# Replacements in an antibody Fv against a But2 domain protein

The target is the ubiquitin 3 binding protein But2 C-terminal domain-containing protein from Sordariales.

Target sequence: MHLNTIPTLLLAALTTAPLTTAIPLNTRQPSSSNPTCTHIQPTPSPPRLDLINRPDLSTITTQTLTFNLPSSSSTGPCTLRAHFPPHWEVYDSRVEAGGAPLVVNVFDVDGSGSGGSGGSGALVGSVQFADADADANAAAERDRIVTVGSLACRESMSFRFELASDSIGEVGFVQGYDAGLGVEGGLEVVFGESC

Starting Fv, with VH and VL each numbered sequentially: VH: EVQLVESGGGLVQPGGSLKLSCAASGFTFSDYGMNWVRQAPGKGLEWVARIRDKGYNYDTYYADSVKDRFTISRDDSKNTAYLQMNNLKTEDTAVYYCARKLLGPFGGIDYWGQGTLVTVSS VL: QTVVTQEPSLTVSPGGTVTLTCGSSTGAVAARNAANWVQQKPGQAPRGLIGSTDDRLSGTPARFSGSLLGGKAALTLSGVQPEDEAEYYCLLIHRFIWVFGGGTKLTVL

Predicted starting complex, target first:
């Protein structure tokens, strides 16, 4: 059961913290409480992920999301994933095919390597955000996690998203807070225990 | 200059049929999904039908009020969308507009035609 | 049947700021409803202003902005001009269902 997150965390660093020292953490903080999973949203948070790969129409888009971690988050790994609460719609439209959802490639912009159509970057992972049921715009009745990959945590992490070259079509979903569902969802970086 | 020009409207009796055309110019018509939207005299806008581009197999969608009576289609070689309207009723009286939808999961509706009037009365 | 509700009319002075809202009978409006705002002046065809909640469409003046506000889609006009007098329709999309609001008549005086 990995849902027992502590959404707040602490940004209470400005007020009272359970354990406080005056130094950067070279002082190892004792784990007198057991922190659960820390969830980091992109900054700035775009309202949506919105990817197109229609080379037949000369339209291929990418999108880059940047995650800024608290300076005290020095130990890894960091995991990039999508969290889709119940009823979170994922739009997935395929050109000329039924069956499996479209594949999105995700690159660490600061990594070395040959990136896809969007330039350099090291591949972090390839994922299908839509549920394996093939209906476009279908929403799952259950909570879903789609893990992209894990890497060493850095204070600033930027990832470029693009459809795989043989995934012809469109993928999209709301990123961040959905007022209609009353919850947050979409892409996040997580670290800590019980992630 | 993007232009959409509707034609084929006119007077018809209840139970009759009409076919509307929407001629497109100033853009690559085959790249876009197309819609029909109507406006009854003195009333607001009502979505009627949608057709997707060839890459999405020309999939079609209809409002419940016209389902099974109206058929949207397109001929990309003529840059034209169509609305075949059968078994017309007096409540189908409206100005009929065609409108272009931008590509993308959340793409907006950016350009509209000037409309063609359909009057269904005995 | 989903009902999309807009203020029937609003009045604003030239140079003023006004916000039009768009609510849904099915619950709070969110980005997944991909709200569109459409302007129609008397005797004219509609014109798209905003798509995808907040994206200005081609040719839309910068004084128009879209947002989500208090569980509704919102269109804000800042620095209203006399030529902004028109009817404004909201369109909400969910899956394959498209529903227009009843329209807001904006008077600039």

All structures and binding outcomes here are computed predictions, not laboratory measurements.

## VL R32G

Q: VL R32 in CDR-L1 rests against target V174 and forms a salt bridge with D178. What is the verdict on glycine?

A: Detrimental, by prediction, so the starting Fv remains the template. Glycine only grazes target E89 and V174, and losing the polar link to D178 is the likely cost.

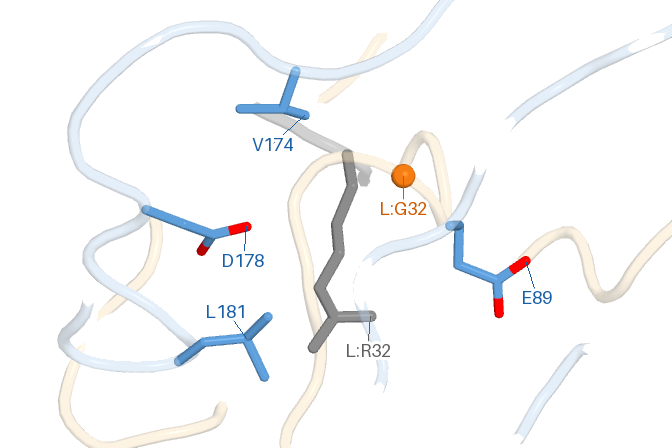
VL R32G, with the old residue in gray, the new in orange, and target E89, V174, D178 and L181 in blue. Throughout, dashed lines are the polar contacts of just the one model drawn; some don't hold up in repeat predictions, and the text doesn't count them.

## VH Y56D

Q: VH Y56 in CDR-H2 lies against target S93, R94 and V95 and hydrogen-bonds to E170. Is aspartate likely to make the binder stickier?

A: No, likely far less sticky. The mutant has no reliable modelled pose. Aspartate probably fails by removing the broad ring and bringing negative charge near target E170.

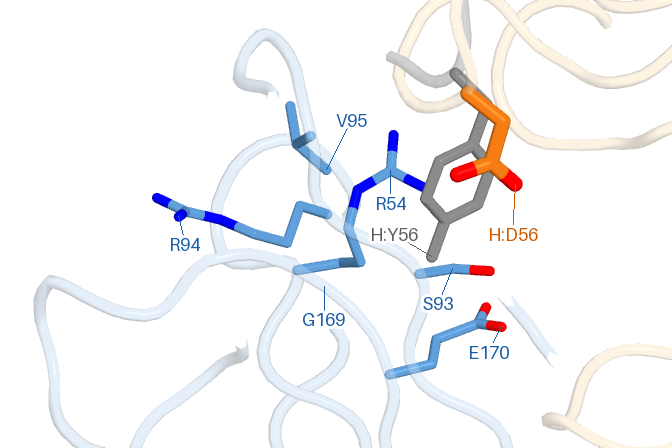
VH Y56D laid onto the template's pose, with target S93, R94, V95 and E170.

## VH G55S

Q: VH G55 in CDR-H2 only brushes target R54, V95 and E96. Is serine tolerated without loss of affinity?

A: No, much of the predicted affinity is lost, and the mutant cannot be placed with confidence. Such faint contacts do not explain this; the loop may need a backbone shape that favors glycine.

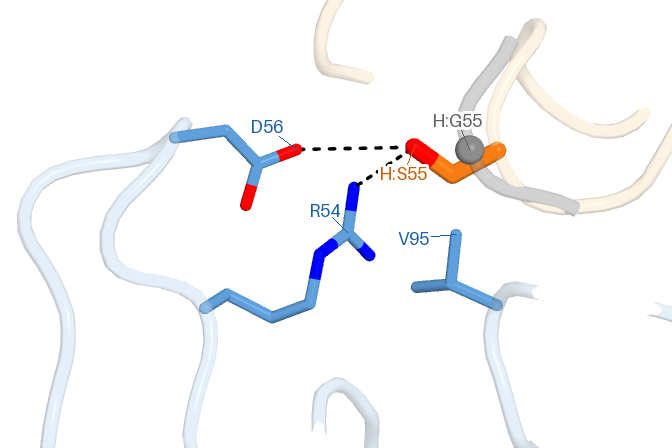
VH G55S with target R54, D56 and V95.

## VL H94A

Q: VL H94 in CDR-L3 hydrogen-bonds to target E89. Would you expect alanine to help the binder engage?

A: No, predicted engagement seems unaffected, and the template stays. Alanine makes no lasting contact, suggesting that the hydrogen bond contributes little.

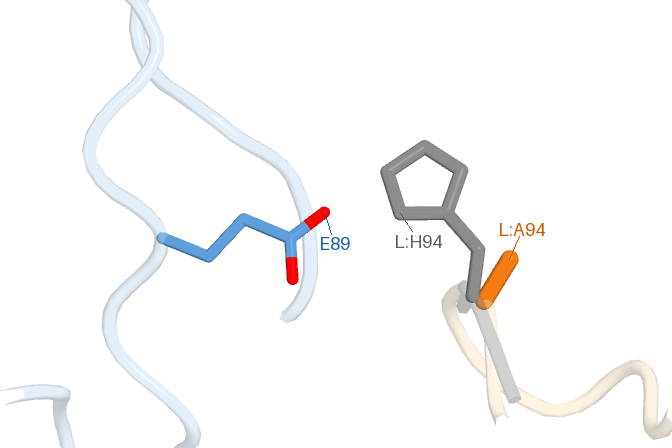
VL H94A with target E89.

## VH P105F

Q: VH P105 in CDR-H3 sits against target D50, Y91 and E170. What does phenylalanine do to binding?

A: It enhances predicted binding, and this mutant becomes the template. Phenylalanine contacts target Y91, D92, S93, E170 and V171, and its backbone hydrogen-bonds to E170. The wider packing apparently outweighs the loss of the VH G104 backbone bond to target E170 and of the salt bridges from VH R52 to target E170 and VL D54 to target R48.

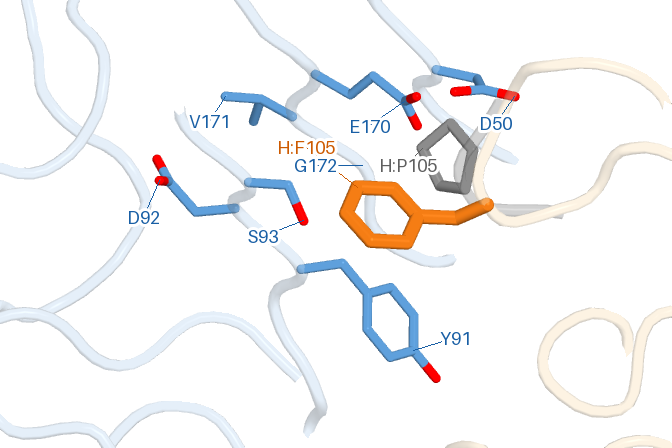
VH P105F with target D50, Y91, D92, S93, E170 and V171.

## VH G55S with VH F105 in place

Q: The backbone of VH G55 now hydrogen-bonds to that of target E96. How does the serine mutant bind compared with this template?

A: It is predicted to bind far more weakly. Serine merely skims target R54 and V95, and the backbone bond disappears. VH R52 loses its bond to target S93, while VH D53 and Y56 lose their hold on target R54, although VL D54 regains its salt bridge. Again, the loop's shape seems to depend on glycine.

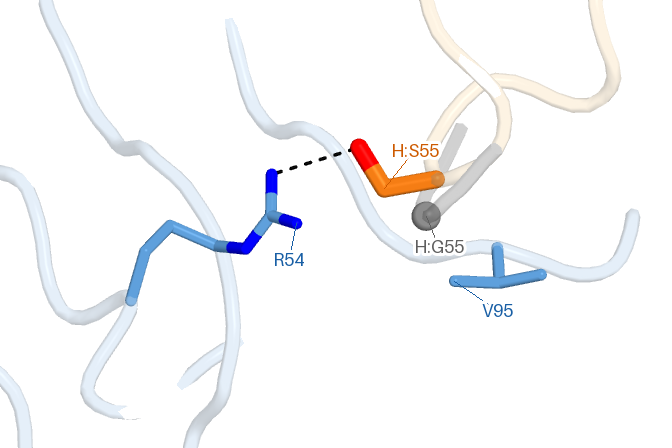
VH G55S with target R54 and V95.

## VH F106M

Q: VH F106 in CDR-H3 nestles among target R48, D50, Y91 and F173. What is the verdict on methionine?

A: Detrimental to predicted binding. Methionine keeps only target R48, and VH F105 loses contact with target V171. A flexible chain probably fills this partly aromatic site less well than a flat ring.

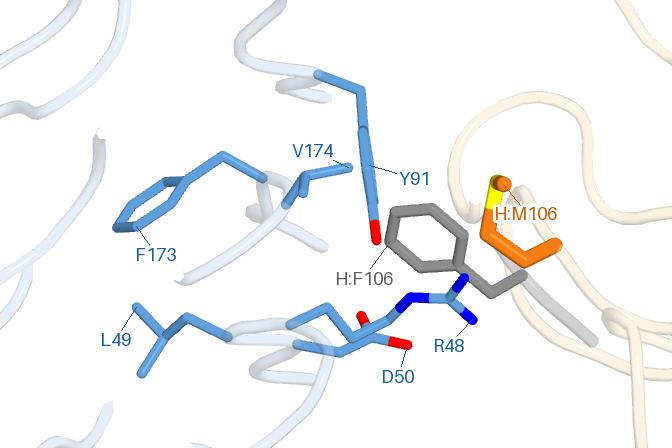
VH F106M with target R48, D50, Y91 and F173.

## VL A28V

Q: VL A28 in CDR-L1 touches target A179. Is valine likely to make the binder stickier?

A: No, predicted binding is about the same, so alanine stays. Valine also meets target A179, and its extra bulk finds no new partner.

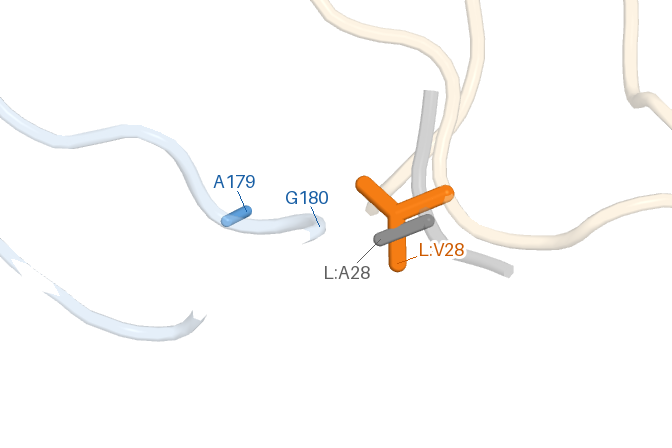
VL A28V with target A179 and G180.

## VL R95M

Q: VL R95 in CDR-L3 has only glancing contact with target E89 and A138. Is methionine tolerated?

A: Yes, with predicted affinity essentially unchanged, but it is not carried forward. Methionine settles against target Y91, and VL D54 regains its salt bridge to target R48. The contacts do not explain why these gains bring no benefit.

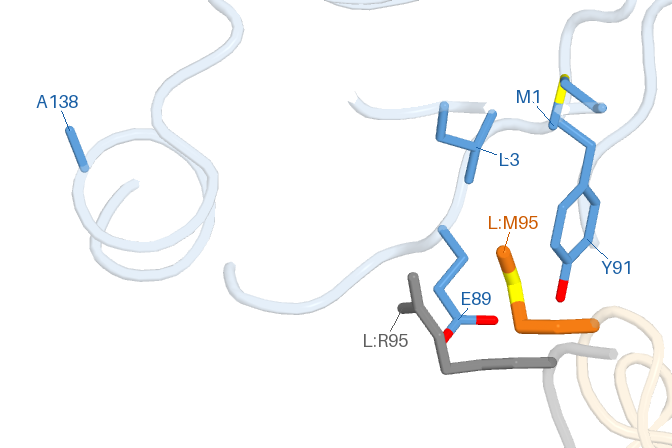
VL R95M with target E89, Y91 and A138.

## VH R52S

Q: VH R52 in CDR-H2 hydrogen-bonds to target S93. Would you expect serine to help engagement?

A: No, it is expected to hinder engagement. Serine finds no stable partner and the pose shifts, costing the packing of VH Y56 against target R54 and VL A31 against target V174. Arginine's reach probably helps position the binder.

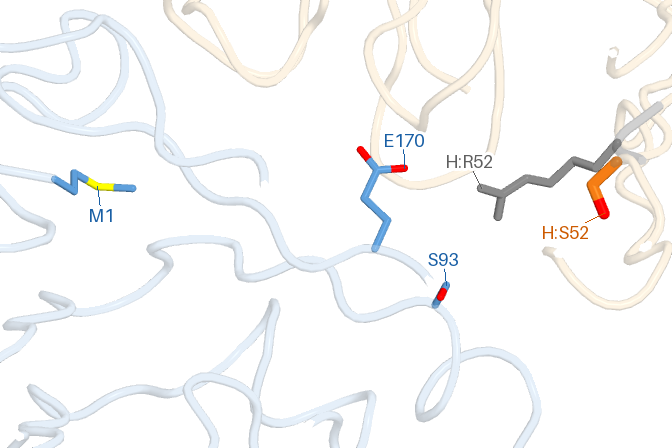
VH R52S with target S93 and E170.

## VL A30Y

Q: VL A30 in CDR-L1 rests on target D178. What does tyrosine do to binding?

A: It impairs predicted binding. Tyrosine instead contacts target A179 and G180, hydrogen-bonding to the latter's backbone. VL D54 regains its salt bridge, but VL A28 loses target A179. The bulky ring may disturb how the loop sits, despite its new contacts.

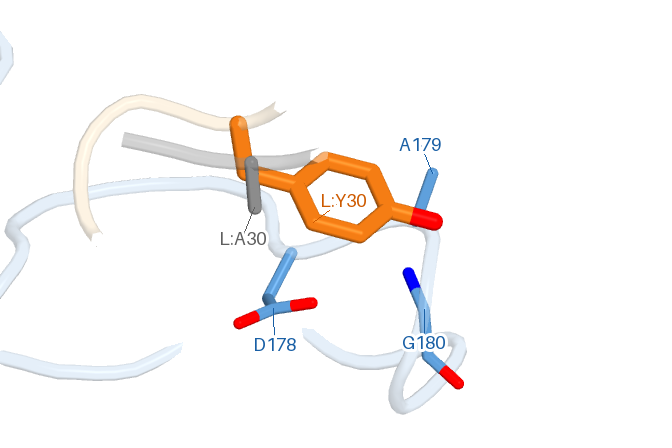
VL A30Y with target D178, A179 and G180.

## VL R95K

Q: VL R95 lies just within reach of target E89 and A138. How does a lysine mutant compare with the template?

A: It is predicted to bind about equally well, and the template stays. Lysine only grazes target E89. Together with the methionine result, this suggests that arginine's side chain matters little here.

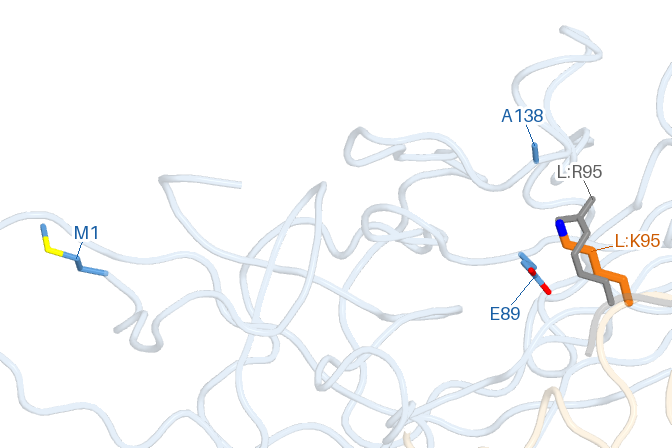
VL R95K with target E89 and A138.

## VL V29S

Q: VL V29 in CDR-L1 scarcely contacts target A179. What is the verdict on serine?

A: Beneficial, by prediction, and this mutant becomes the template. Serine only brushes target V174 and D178, but the pose shifts. Salt bridges return between VH R52 and target E170 and between VL D54 and target R48, while VL A28 leaves target A179. The benefit is probably indirect, arising from how the loop settles.

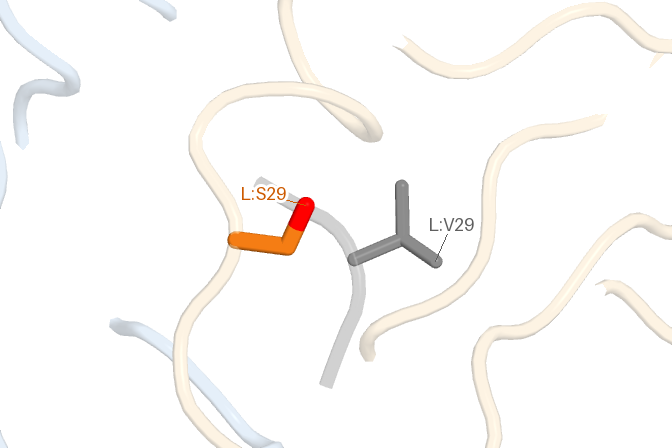
VL V29S, with the earlier binder laid onto the new pose.

## VL R32S

Q: VL R32 still forms a salt bridge with target D178. Is serine likely to make the binder stickier?

A: Yes, it is predicted to be stickier, and this mutant becomes the template. Serine hydrogen-bonds to target D178, and the pose shifts. The backbones of VH F105 and F106 now bond to target D50, the former giving up its bond to E170, and VH F106 reaches target V174. Unlike glycine, serine keeps a polar link to target D178, and its small size may let CDR-H3 seat better. Glycine was tried on an earlier template, however, so that comparison is imperfect.

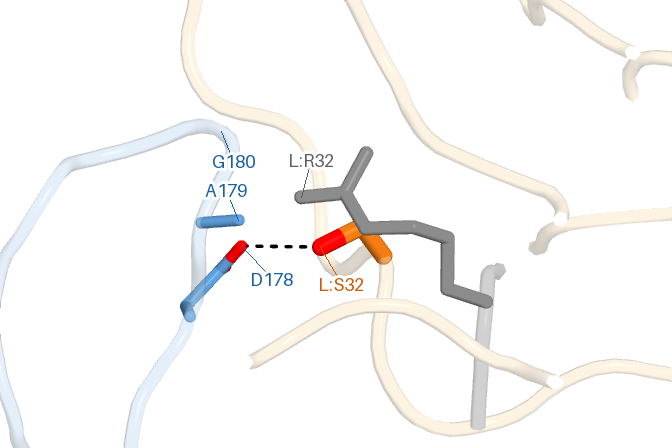
VL R32S with target D178, A179 and G180.

## VL N33R

Q: VL N33 in CDR-L1 lies against target V174 and hydrogen-bonds to the backbones of Q175 and Y177. Is arginine tolerated?

A: Yes, with predicted affinity about unchanged, so the template stays. Arginine keeps the target V174 and Y177 contacts and adds a salt bridge to D178, while VL A31 gains target Y91. Losing the bond to target Q175 may offset these gains.

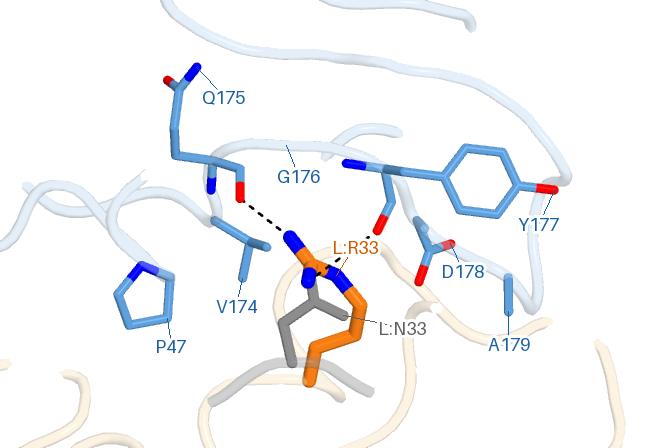
VL N33R, with the earlier binder laid onto the new pose, beside target V174, Q175, Y177 and D178.

## VH P105F with VL V29S/R32S

The best design carries these replacements and is predicted to bind far better than the starting Fv.

Final sequence: VH: EVQLVESGGGLVQPGGSLKLSCAASGFTFSDYGMNWVRQAPGKGLEWVARIRDKGYNYDTYYADSVKDRFTISRDDSKNTAYLQMNNLKTEDTAVYYCARKLLGFFGGIDYWGQGTLVTVSS VL: QTVVTQEPSLTVSPGGTVTLTCGSSTGASAASNAANWVQQKPGQAPRGLIGSTDDRLSGTPARFSGSLLGGKAALTLSGVQPEDEAEYYCLLIHRFIWVFGGGTKLTVL

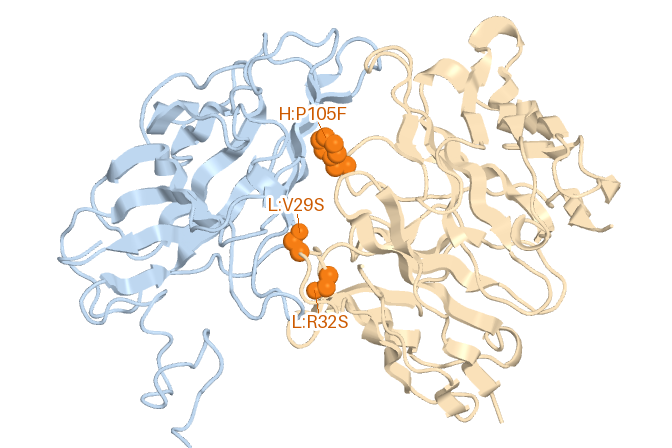
The final complex, with the target in pale blue, the binder in pale orange and the replaced side chains as orange spheres.

## What this target wants

The predictions favor aromatic rings at VH 105 and 106, against target Y91 and the strand from E170 to V174. In CDR-H2, they favor tyrosine at VH 56, covering target S93 to V95, glycine at VH 55, and a long arginine at VH 52 that reaches target S93 and E170.

In CDR-L1, they favor small polar serines at VL 29 and 32, the latter bonded to target D178. VL 28, 33, 94 and 95 tolerate the replacements tried without clear gain.

The predictions argue against serine at VH 52 or 55, aspartate at VH 56, methionine at VH 106, tyrosine at VL 30 and glycine at VL 32.